User: Which surface of the DUF3859 domain-containing protein from Xanthomonadales does this nanobody cover? These are the chains I'm starting from.
Target: MSSIPLAAIKWHDLPASDIRIAETGISLVIAPYNEASCSYEPRVLRITNAQTISFNMTGTVSAKDLSSMEISTFTYSTAPSGRITGTIGLLPGQAGFWELSFSDAQWELTDA
Starting binder: EVQLVESGGGLVQAGGSLRLSCVASGIDITIILMAWYRQPPGNERDWVATIWRSHEYYADSVKGRFTVSRDNAKNTLYLQMNSLEPEDTATYYCWDFLDTIWGQGTLVTVSS

Structure prediction before any mutation:
Amino acid sequence: MSSIPLAAIKWHDLPASDIRIAETGISLVIAPYNEASCSYEPRVLRITNAQTISFNMTGTVSAKDLSSMEISTFTYSTAPSGRITGTIGLLPGQAGFWELSFSDAQWELTDA
Amino acid sequence: EVQLVESGGGLVQAGGSLRLSCVASGIDITIILMAWYRQPPGNERDWVATIWRSHEYYADSVKGRFTVSRDNAKNTLYLQMNSLEPEDTATYYCWDFLDTIWGQGTLVTVSS
């Protein structure tokens, strides 16, 4: 199994779906567009074994929005171990913002 | 294998109270981001409340009247609904952000 580097992804405005959130981890499907192949390349981002996971929200999200979110930002720092600490901002449709934060986590980014 | 079963709905007069339950099997809801949604007759499912650890989030329309909570020992999510209004008439669903499935819902009818 090989993991795609996080830096290989342009995270801003990226479609996101299948968002799963628990104390055991976060996962979501992203759909980066590859201009060379003119196609979307779905990937699964998994954040696991974090020291902490936190969730914050403002605004509302309809049931339809659960399947059609966008990543606003993904900011992170990488420890010498390769573990990451960071925050994923999500836009859940019309008027809202979700923030998923994690500390000292393992991560994996693979083909969907 | 994973199931969410809502109950506690019924017919109640305006100003009354009801407590809804969502009993989960096959998962541990105490570590999962959980939410309540509702679907008024002829409308889409609207967000009601979200719970993460000790953090609770509410739609503006229910703030101060509804309370989300859970009983870890019973693996059960609750929605305490007070000061009910006819506009609260809907089928209420719990939602689990790990399995991303809906239950069958429980109907609440608030008469004037």
């Amino acid at each position: 199994m090989s993991s795609i580097p996080l830096a290989a992804i342009k995270w801003h405005d990226l479609p996101a779906s299948d968002i799963r959130i628990a104390e055991t981890g976060i996962s979501l499907v992203i759909a980066p567009y590859n201009e060379a192949s003119c196609s979307y390349e779905p990937r699964v981002l998994r954040i696991t074994n974090a020291q902490t996971i936190s969730f914050n929200m403002t605004g509302t999200v309809s049931a339809k929005d659960l399947s059609s979110m966008e990543i606003s930002t993904f900011t992170y720092s990488t420890a010498p171990s390769g573990r990451i600490t960071g925050t994923i901002g999500l836009l859940p449709g019309q008027a809202g913002f979700w923030e998923l934060s994690f500390s000292d986590a393992q991560w994996e980014l693979t083909d969907a | 294998e994973v199931q969410l079963v809502e109950s506690g709905g019924g017919l109640v007069q305006a100003g009354g109270s009801l407590r809804l339950s969502c009993v989960a099997s096959g998962i541990d809801i105490t570590i999962i981001l959980m939410a309540w949604y509702r679907q008024p007759p002829g409308n889409e499912r609207d967000w009601v409340a979200t719970i993460w650890r000790s953090h609770e989030y509410y739609a503006d329309s229910v703030k101060g009247r509804f309370t989300v909570s859970r009983d870890n020992a019973k693996n059960t999510l609750y929605l305490q609904m007070n000061s009910l209004e006819p506009e609260d008439t809907a089928t209420y669903y719990c939602w689990d952000f790990l399995d991303t499935i809906w239950g069958q819902g429980t109907l609440v009818t608030v008469s004037s």

Reply: It covers a mostly greasy face built from two strands, a short helix and the loops between them. One strand offers target R20, I21 and A22 and runs on into E23. The other offers target I53 to M57. Beside them lie target A63, K64 and L66 on the helix, and target W98. Charge is sparse: E23 is negative, while R20 and K64 are positive.

The binder reaches this face with all three of its variable loops (CDR1, CDR2 and CDR3) and part of its framework. Binder W52 and Y57 lie over the strands, binder F97 and W95 reach toward the helix, and several backbone hydrogen bonds run along the R20 to E23 stretch. Binder R53 pairs with target E23, and binder E44 with target K64. Numbering simply counts along each chain. The structures and binding effects we discuss are plausible, but they are computed, not measured.

User: Take the change I to A at position 31, in CDR1. How does that design fare?

Reply: It is predicted to bind worse than the incumbent, which here is the starting binder, so I31 stays. Both residues rest against target E23 and share a backbone-to-backbone hydrogen bond with it. The differences appear in CDR3: binder F97 loses its backbone bond with target I21, and binder L98 loses its backbone bond to target R20. Binder L33 gains contact with target W98, and L98 with the R20 side chain. Alanine's smaller greasy surface may hold the loop less firmly, though that is an inference.

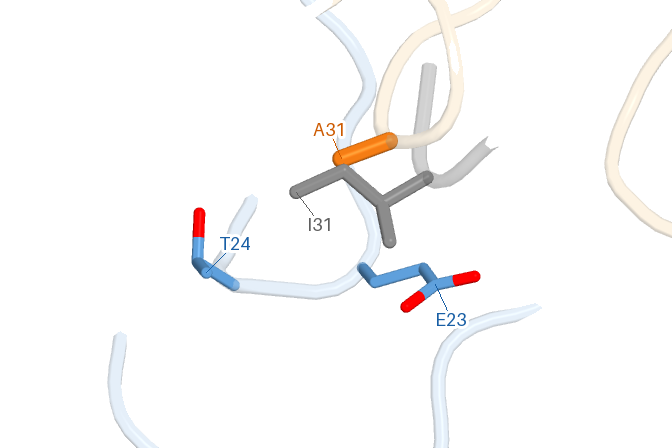
I31A beside target E23 and T24, with the old side chain in gray, the new one in orange and the target's residues in blue. Here and below, any dashes link polar atoms that lie close in one sampled model; a bond that most other predictions lack is treated as absent in the text.

User: Now two changes together in CDR3: F to Y at position 97 and D to L at position 99.

Reply: Predicted affinity is much lower, and the incumbent is unchanged. In the incumbent, binder F97 sits against target L66 and W98 and shares a backbone bond with target I21, while binder D99 only grazes target R20. With both changes in place, the modelling settles on no reliable placement, so there are no new contacts to read. Tyrosine brings a polar hydroxyl to a greasy spot, and leucine removes a negative charge near a positive one. Either could plausibly hurt, but the pair can't be separated.

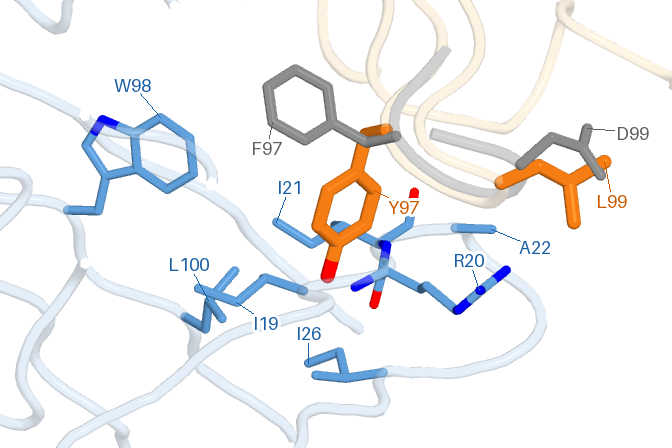
F97Y and D99L, laid onto the earlier design's pose, near target R20, I21 and W98.

User: What about W to M at position 52, in CDR2?

Reply: The modelled interface deteriorates badly, and W52 stays in the incumbent. This tryptophan spans both strands, touching target I21, A22, E23, I53 and F55. With methionine there, the predicted complex has no dependable arrangement. Methionine is greasy too, so the likely loss is the broad aromatic surface that covers so many neighbors at once.

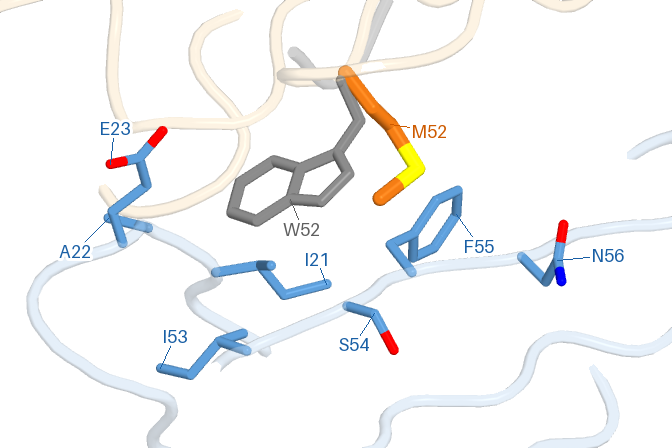
W52M, laid onto the earlier design's pose, over target I21, A22, I53 and F55.

User: Next, I to Y at position 32 in CDR1, together with T to E at position 100 near the end of CDR3.

Reply: This design is predicted to bind far worse, so neither change is kept. Binder I32 only brushes target I21 and A22, and binder T100 rests against target R20. The paired design yields no trustworthy pose. On charge alone, glutamate near R20 looks reasonable, so the bulkier tyrosine may be the problem, but nothing here isolates it.

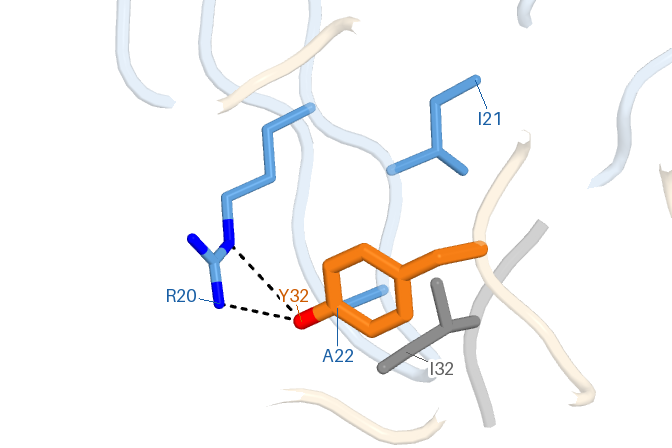
I32Y, from the design that also carries T100E, near target R20, I21 and A22.

User: And Y to F at position 57, in CDR2?

Reply: Predicted affinity falls steeply, and the incumbent keeps Y57. That tyrosine lies along target F55, N56 and M57, and its side chain hydrogen-bonds to the backbone of F55 and to N56. Phenylalanine keeps the ring but has no hydroxyl, so it can't make those bonds. Their loss is a natural suspect, but the model finds no firm placement for this design, so the contacts can't confirm it.

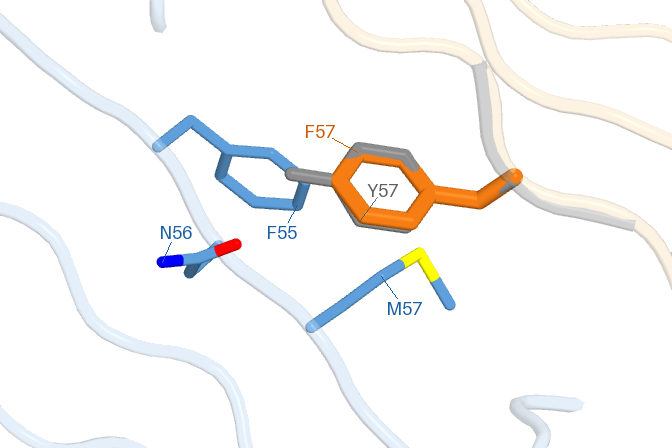
Y57F, laid onto the earlier design's pose, beside target F55, N56 and M57.

User: Back to CDR1: how does I to L at position 31 do?

Reply: It is predicted to be harmful, though not drastically, and I31 remains. Leucine keeps both the contact with target E23 and the backbone bond to it, and no other contact shifts. The two side chains are equally greasy and the same size, differing only in where they branch. The listed contacts don't explain the drop.

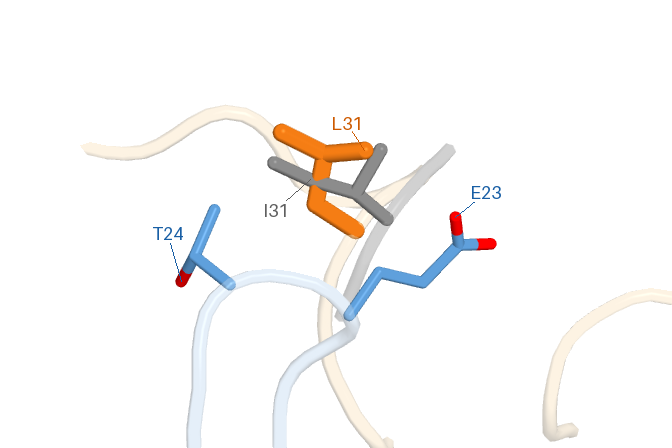
I31L beside target E23 and T24.

User: One position along, what happens with I to V at 32?

Reply: This design is predicted to bind better, and it becomes the new incumbent, carrying V32. The contacts hardly register the difference: isoleucine and valine both just graze target I21 and A22. Valine is slightly smaller and still greasy, which may suit a spot with such light contact, but the contact picture itself gives no clear reason for the gain.

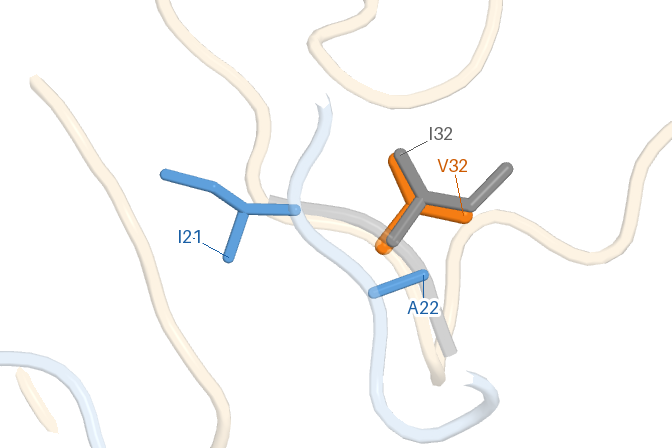
I32V near target I21 and A22.

User: With V32 in place, try I to F at position 31.

Reply: Predicted affinity is far lower, so the incumbent still has I31. The isoleucine sits against target E23 and shares a backbone bond with it. In the new model the phenylalanine has left E23 altogether: it rests on target S68, and its backbone hydrogen-bonds there instead. The large aromatic ring probably doesn't fit the space beside E23, where the smaller alanine and the equal-sized leucine both stay put.

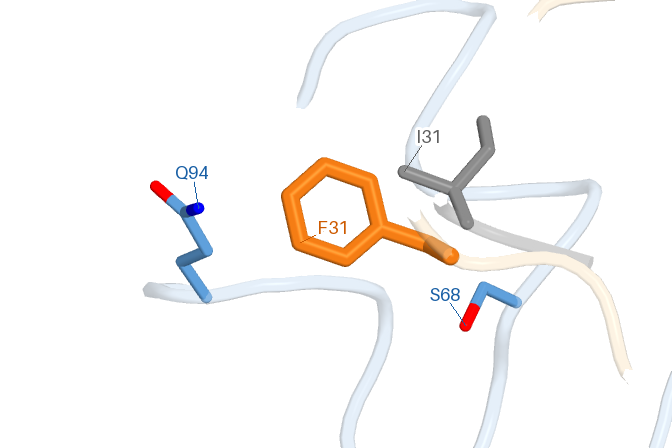
I31F near target S68 and Q94, with the old binder laid onto the new pose.

User: Now a CDR2 pair: H to S at position 55 and Y to F at position 57.

Reply: The modelled interface improves, and both changes pass into the incumbent. Position 55 has no lasting contact with the target before or after. At 57, phenylalanine still lies along target F55, N56 and M57, but the tyrosine's hydrogen bonds to F55 and N56 are gone.

User: Didn't that same change at 57 look very poor earlier?

Reply: Yes, on the starting binder, which has H55 and I32. This design has S55 and V32, so two things differ and neither can be given the credit. The contacts don't explain the reversal. At most, the tyrosine's hydrogen bonds seem dispensable in this setting.

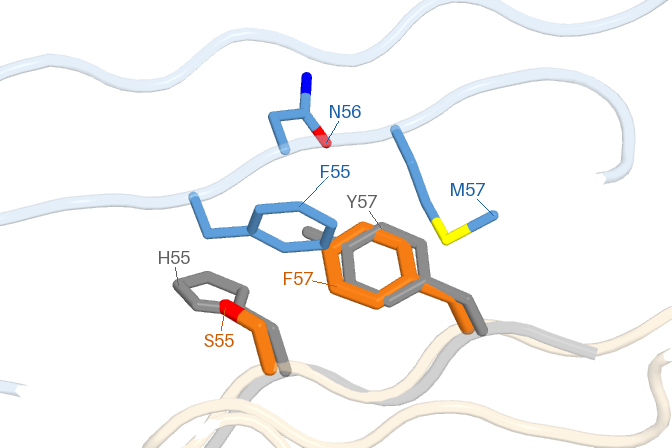
H55S and Y57F, with target F55, N56 and M57.

User: Next, I to H at position 31 in CDR1 with W to I at position 95 in CDR3.

Reply: The pair is predicted to be strongly harmful, and the incumbent stands. Histidine still touches target E23 but loses the backbone bond. At 95, the tryptophan's firm contact with target L66 shrinks to a light brush. Binder L33 also loses its backbone bond and its contact with target I21, and binder W52 trades target A22 for S54. Binder L98 picks up target I19. Isoleucine's smaller surface fits the weaker hold on L66, but how much each change costs is unknown.

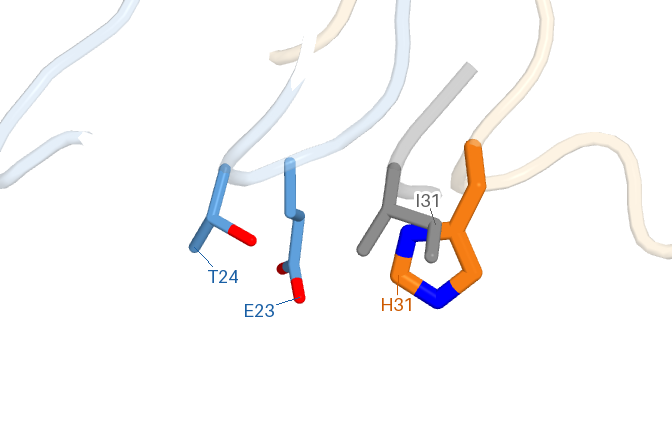
I31H, from the design that also carries W95I, beside target E23 and T24.

User: How about L to G at position 33, also in CDR1?

Reply: It is predicted to bind much worse, so L33 stays. This leucine fills space against target I21 and F55, and its backbone pairs with that of I21. The glycine design has no pose worth trusting. Glycine has no side chain to offer those two greasy residues, and that is the likeliest cause.

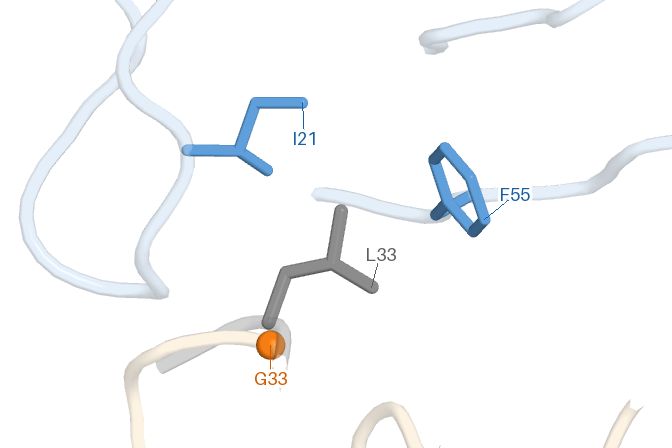
L33G, laid onto the earlier design's pose, near target I21 and F55.

User: Two neighbors in CDR3 now: F to Y at position 97 and L to P at position 98.

Reply: Predicted affinity drops heavily, and both originals remain. Binder F97 lies against target L66 and W98 with a backbone bond to I21. Binder L98 touches target A22, and its backbone bonds to R20. With the pair changed, the model can't place the binder reliably. Proline has no backbone N–H and stiffens the chain, which may disturb a loop that relies on backbone bonds, but tyrosine's share can't be told apart.

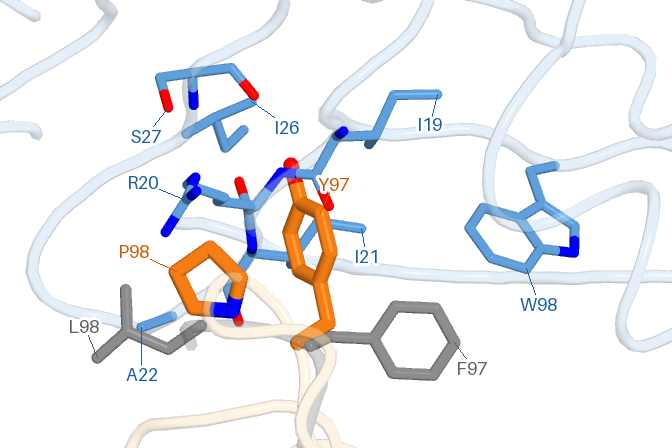
F97Y and L98P, laid onto the earlier design's pose, near target R20, I21, A22 and W98.

User: What does F to M at position 97 do by itself?

Reply: The modelled interface deteriorates severely, so F97 is retained. Methionine still touches target W98 and reaches I19, but it gives up L66 and the backbone bond with I21. The damage spreads to CDR1: binder I31 loses its backbone bond with target E23, and binder L33 loses both its bond and its contact with I21. Two gains, binder R53 bonding to the backbone of E23 and binder L98 touching R20, don't make up for it. Methionine is greasy but lacks the flat ring, which may be what holds this corner together.

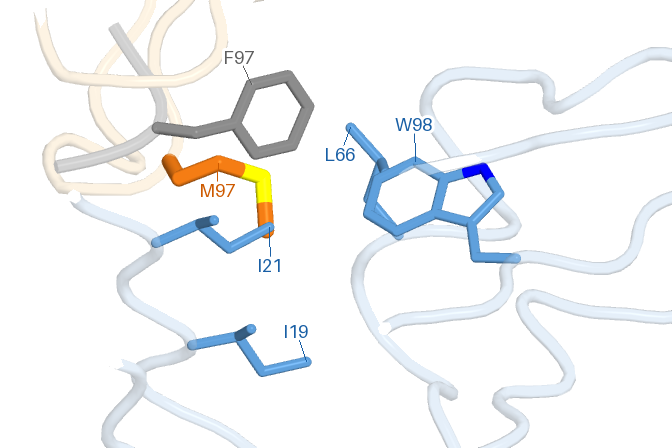
F97M near target I19, I21, L66 and W98.

User: And F to M at position 57, in CDR2?

Reply: It is predicted to bind far worse, and F57 stays. Methionine touches the same three residues, target F55, N56 and M57, so the local contacts look intact. The shifts are in the framework: binder Y37 loses its hydrogen bond to the backbone of target V61 and its contact with S62, while binder W47 lets go of T60 and gains a backbone bond with V61. Losing the aromatic ring may matter here too, though the contacts show it only indirectly.

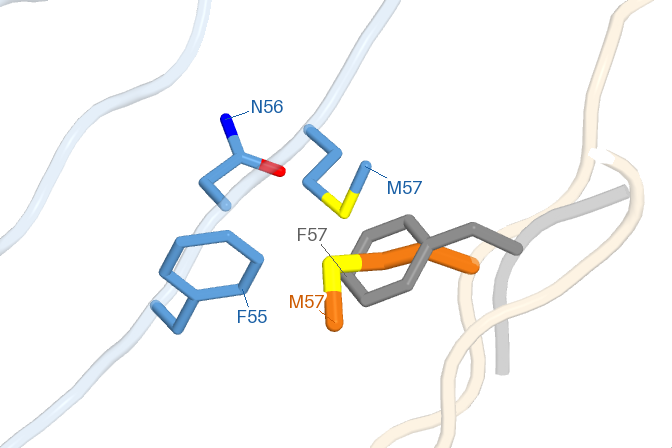
F57M beside target F55, N56 and M57.

User: Let's test L to F at position 98, in CDR3.

Reply: Predicted affinity is lower, though not dramatically, and L98 is kept. Phenylalanine retains the backbone bond to target R20 and the contact with A22, and it even adds I21. On contacts alone that looks like a gain, so they don't explain the result.

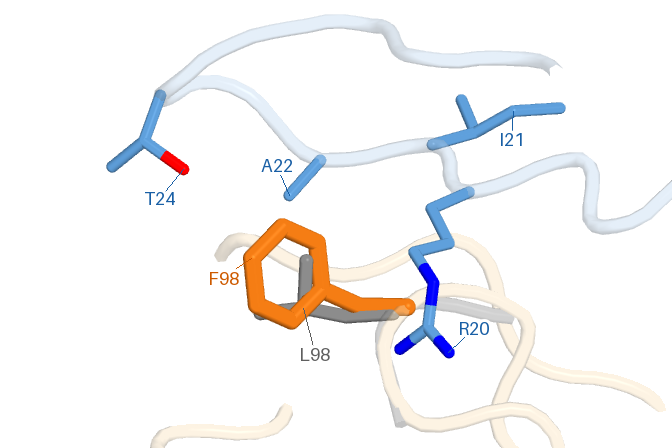
L98F near target R20, I21 and A22.

User: Now V to S at position 32 with L to V at position 98.

Reply: This design is predicted to be much worse, so the incumbent keeps V32 and L98. The whole binding pose changes. Valine at 98 no longer reaches target R20 or A22 and lightly touches S17 and S67 instead, while serine at 32 meets nothing on the target. Serine is polar and valine is smaller than leucine, so both changes trim greasy surface, but which one upsets the pose is unclear.

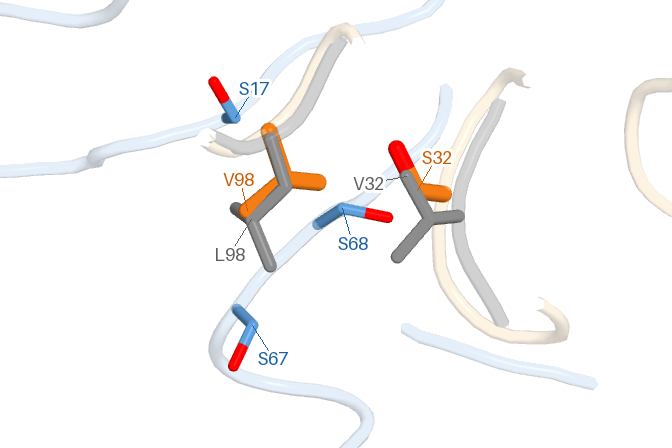
V32S and L98V near target S17, S67 and S68, with the old binder laid onto the new pose.

User: What about I to V at position 31 and L to Y at position 98?

Reply: Predicted affinity falls a long way, and neither change is adopted. The incumbent has I31 against target E23 and L98 against A22, each with a backbone bond to the target strand. The new design gives no settled pose. Valine is a mild substitution and tyrosine a bulky, partly polar one, so 98 is the likelier culprit, but that is only a guess from size and polarity.

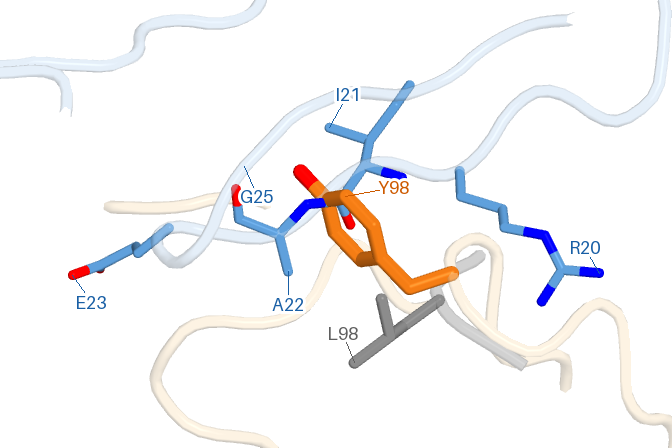
L98Y, from the design that also carries I31V, laid onto the earlier design's pose near target R20, I21 and A22.

User: Return to position 97 in CDR3, this time F to I.

Reply: It is predicted to be very harmful, and F97 stays. Isoleucine still rests against target L66 and W98, but the backbone bond with I21 is gone. As with methionine, CDR1 suffers: binder I31 leaves E23 entirely, and L33 loses its backbone bond with I21. Binder W52 gains target S54, W95 gains A63, and R53 bonds to the backbone of E23. Again the missing flat ring is the plausible reason.

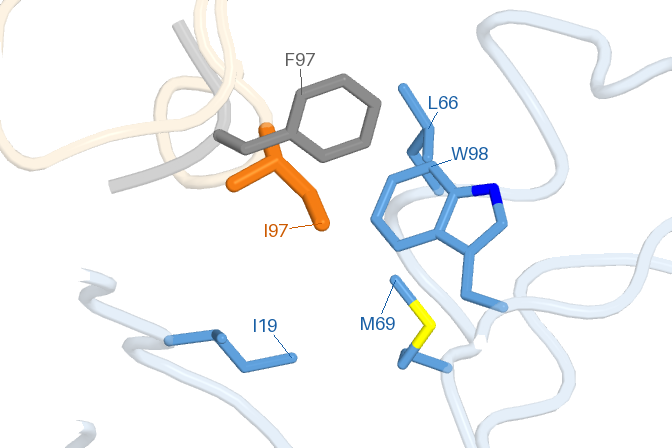
F97I near target I19, L66, M69 and W98, with the old binder laid onto the new pose.

User: And F to L at position 57 together with L to R at position 98?

Reply: The pair is predicted to bind far worse, and the incumbent is unchanged. It swaps out the ring along target F55, N56 and M57 and the leucine against A22, and no reliable pose emerges. Arginine would put a positive charge close to target R20, also positive, so repulsion is a fair suspicion. The loss of the ring at 57 could contribute as well.

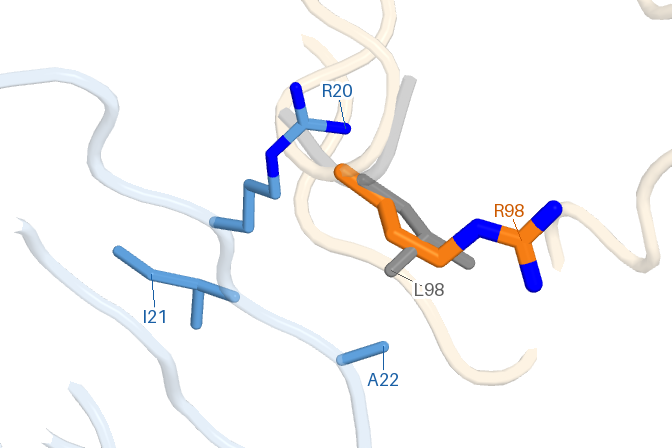
L98R, from the design that also carries F57L, laid onto the earlier design's pose near target R20, I21 and A22.

User: Which design stands as the overall best?

Reply: The one carrying I32V, H55S and Y57F, which is predicted to bind better than the starting binder. Its modelled interface is confident and keeps the original layout, with binder Y37 now hydrogen-bonding to the backbone of target V61.
Final binder: EVQLVESGGGLVQAGGSLRLSCVASGIDITIVLMAWYRQPPGNERDWVATIWRSSEFYADSVKGRFTVSRDNAKNTLYLQMNSLEPEDTATYYCWDFLDTIWGQGTLVTVSS

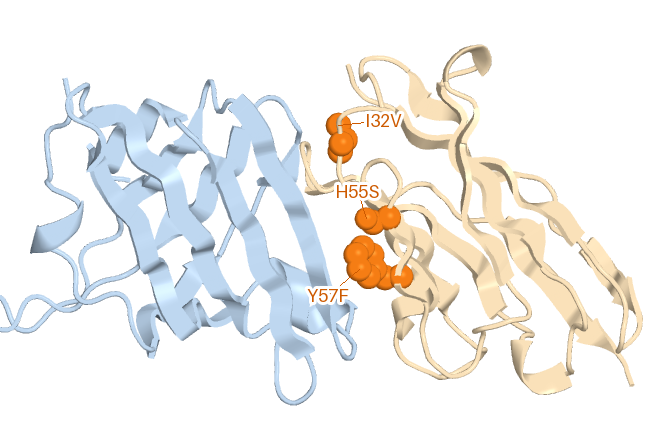
The whole final complex, target in pale blue and binder in pale orange, with the side chains that differ from the start as orange spheres.

User: So what does this target want from a binder?

Reply: The predictions favor a greasy, largely aromatic surface held in register by backbone bonds to target R20, I21 and E23.

Position 97 is the clearest case. It wants phenylalanine against target L66 and W98: methionine and isoleucine each fail badly alone, and tyrosine fails in both pairs that include it. Position 52 wants its broad tryptophan across the two strands, though only methionine is tested. Position 33 needs a real greasy side chain against target I21 and F55, since glycine fails.

Position 31 favors isoleucine beside target E23. Alanine and leucine cost something, phenylalanine costs much more, and histidine and valine appear only in poor pairs. Position 98 favors leucine: phenylalanine is moderately worse, while proline, valine, tyrosine and arginine all fail in company, so their own shares are uncertain.

Position 57 favors an aromatic ring along target F55 to M57. Methionine fails there alone, and leucine fails in a pair. Phenylalanine does well only alongside S55 and V32, so it is best treated as part of that combination. At 32, a small greasy valine is favored, while tyrosine and serine are seen only in failing pairs.

Tryptophan at 95 suits target L66, though its one replacement comes with another change. The charge pairs, binder R53 with target E23 and binder E44 with target K64, make chemical sense and are worth keeping, but no design tests them.

What to avoid, then, is trading flat rings for flexible or smaller side chains, crowding position 31 with a large ring, and adding positive charge near target R20, though that last caution rests on a single paired design.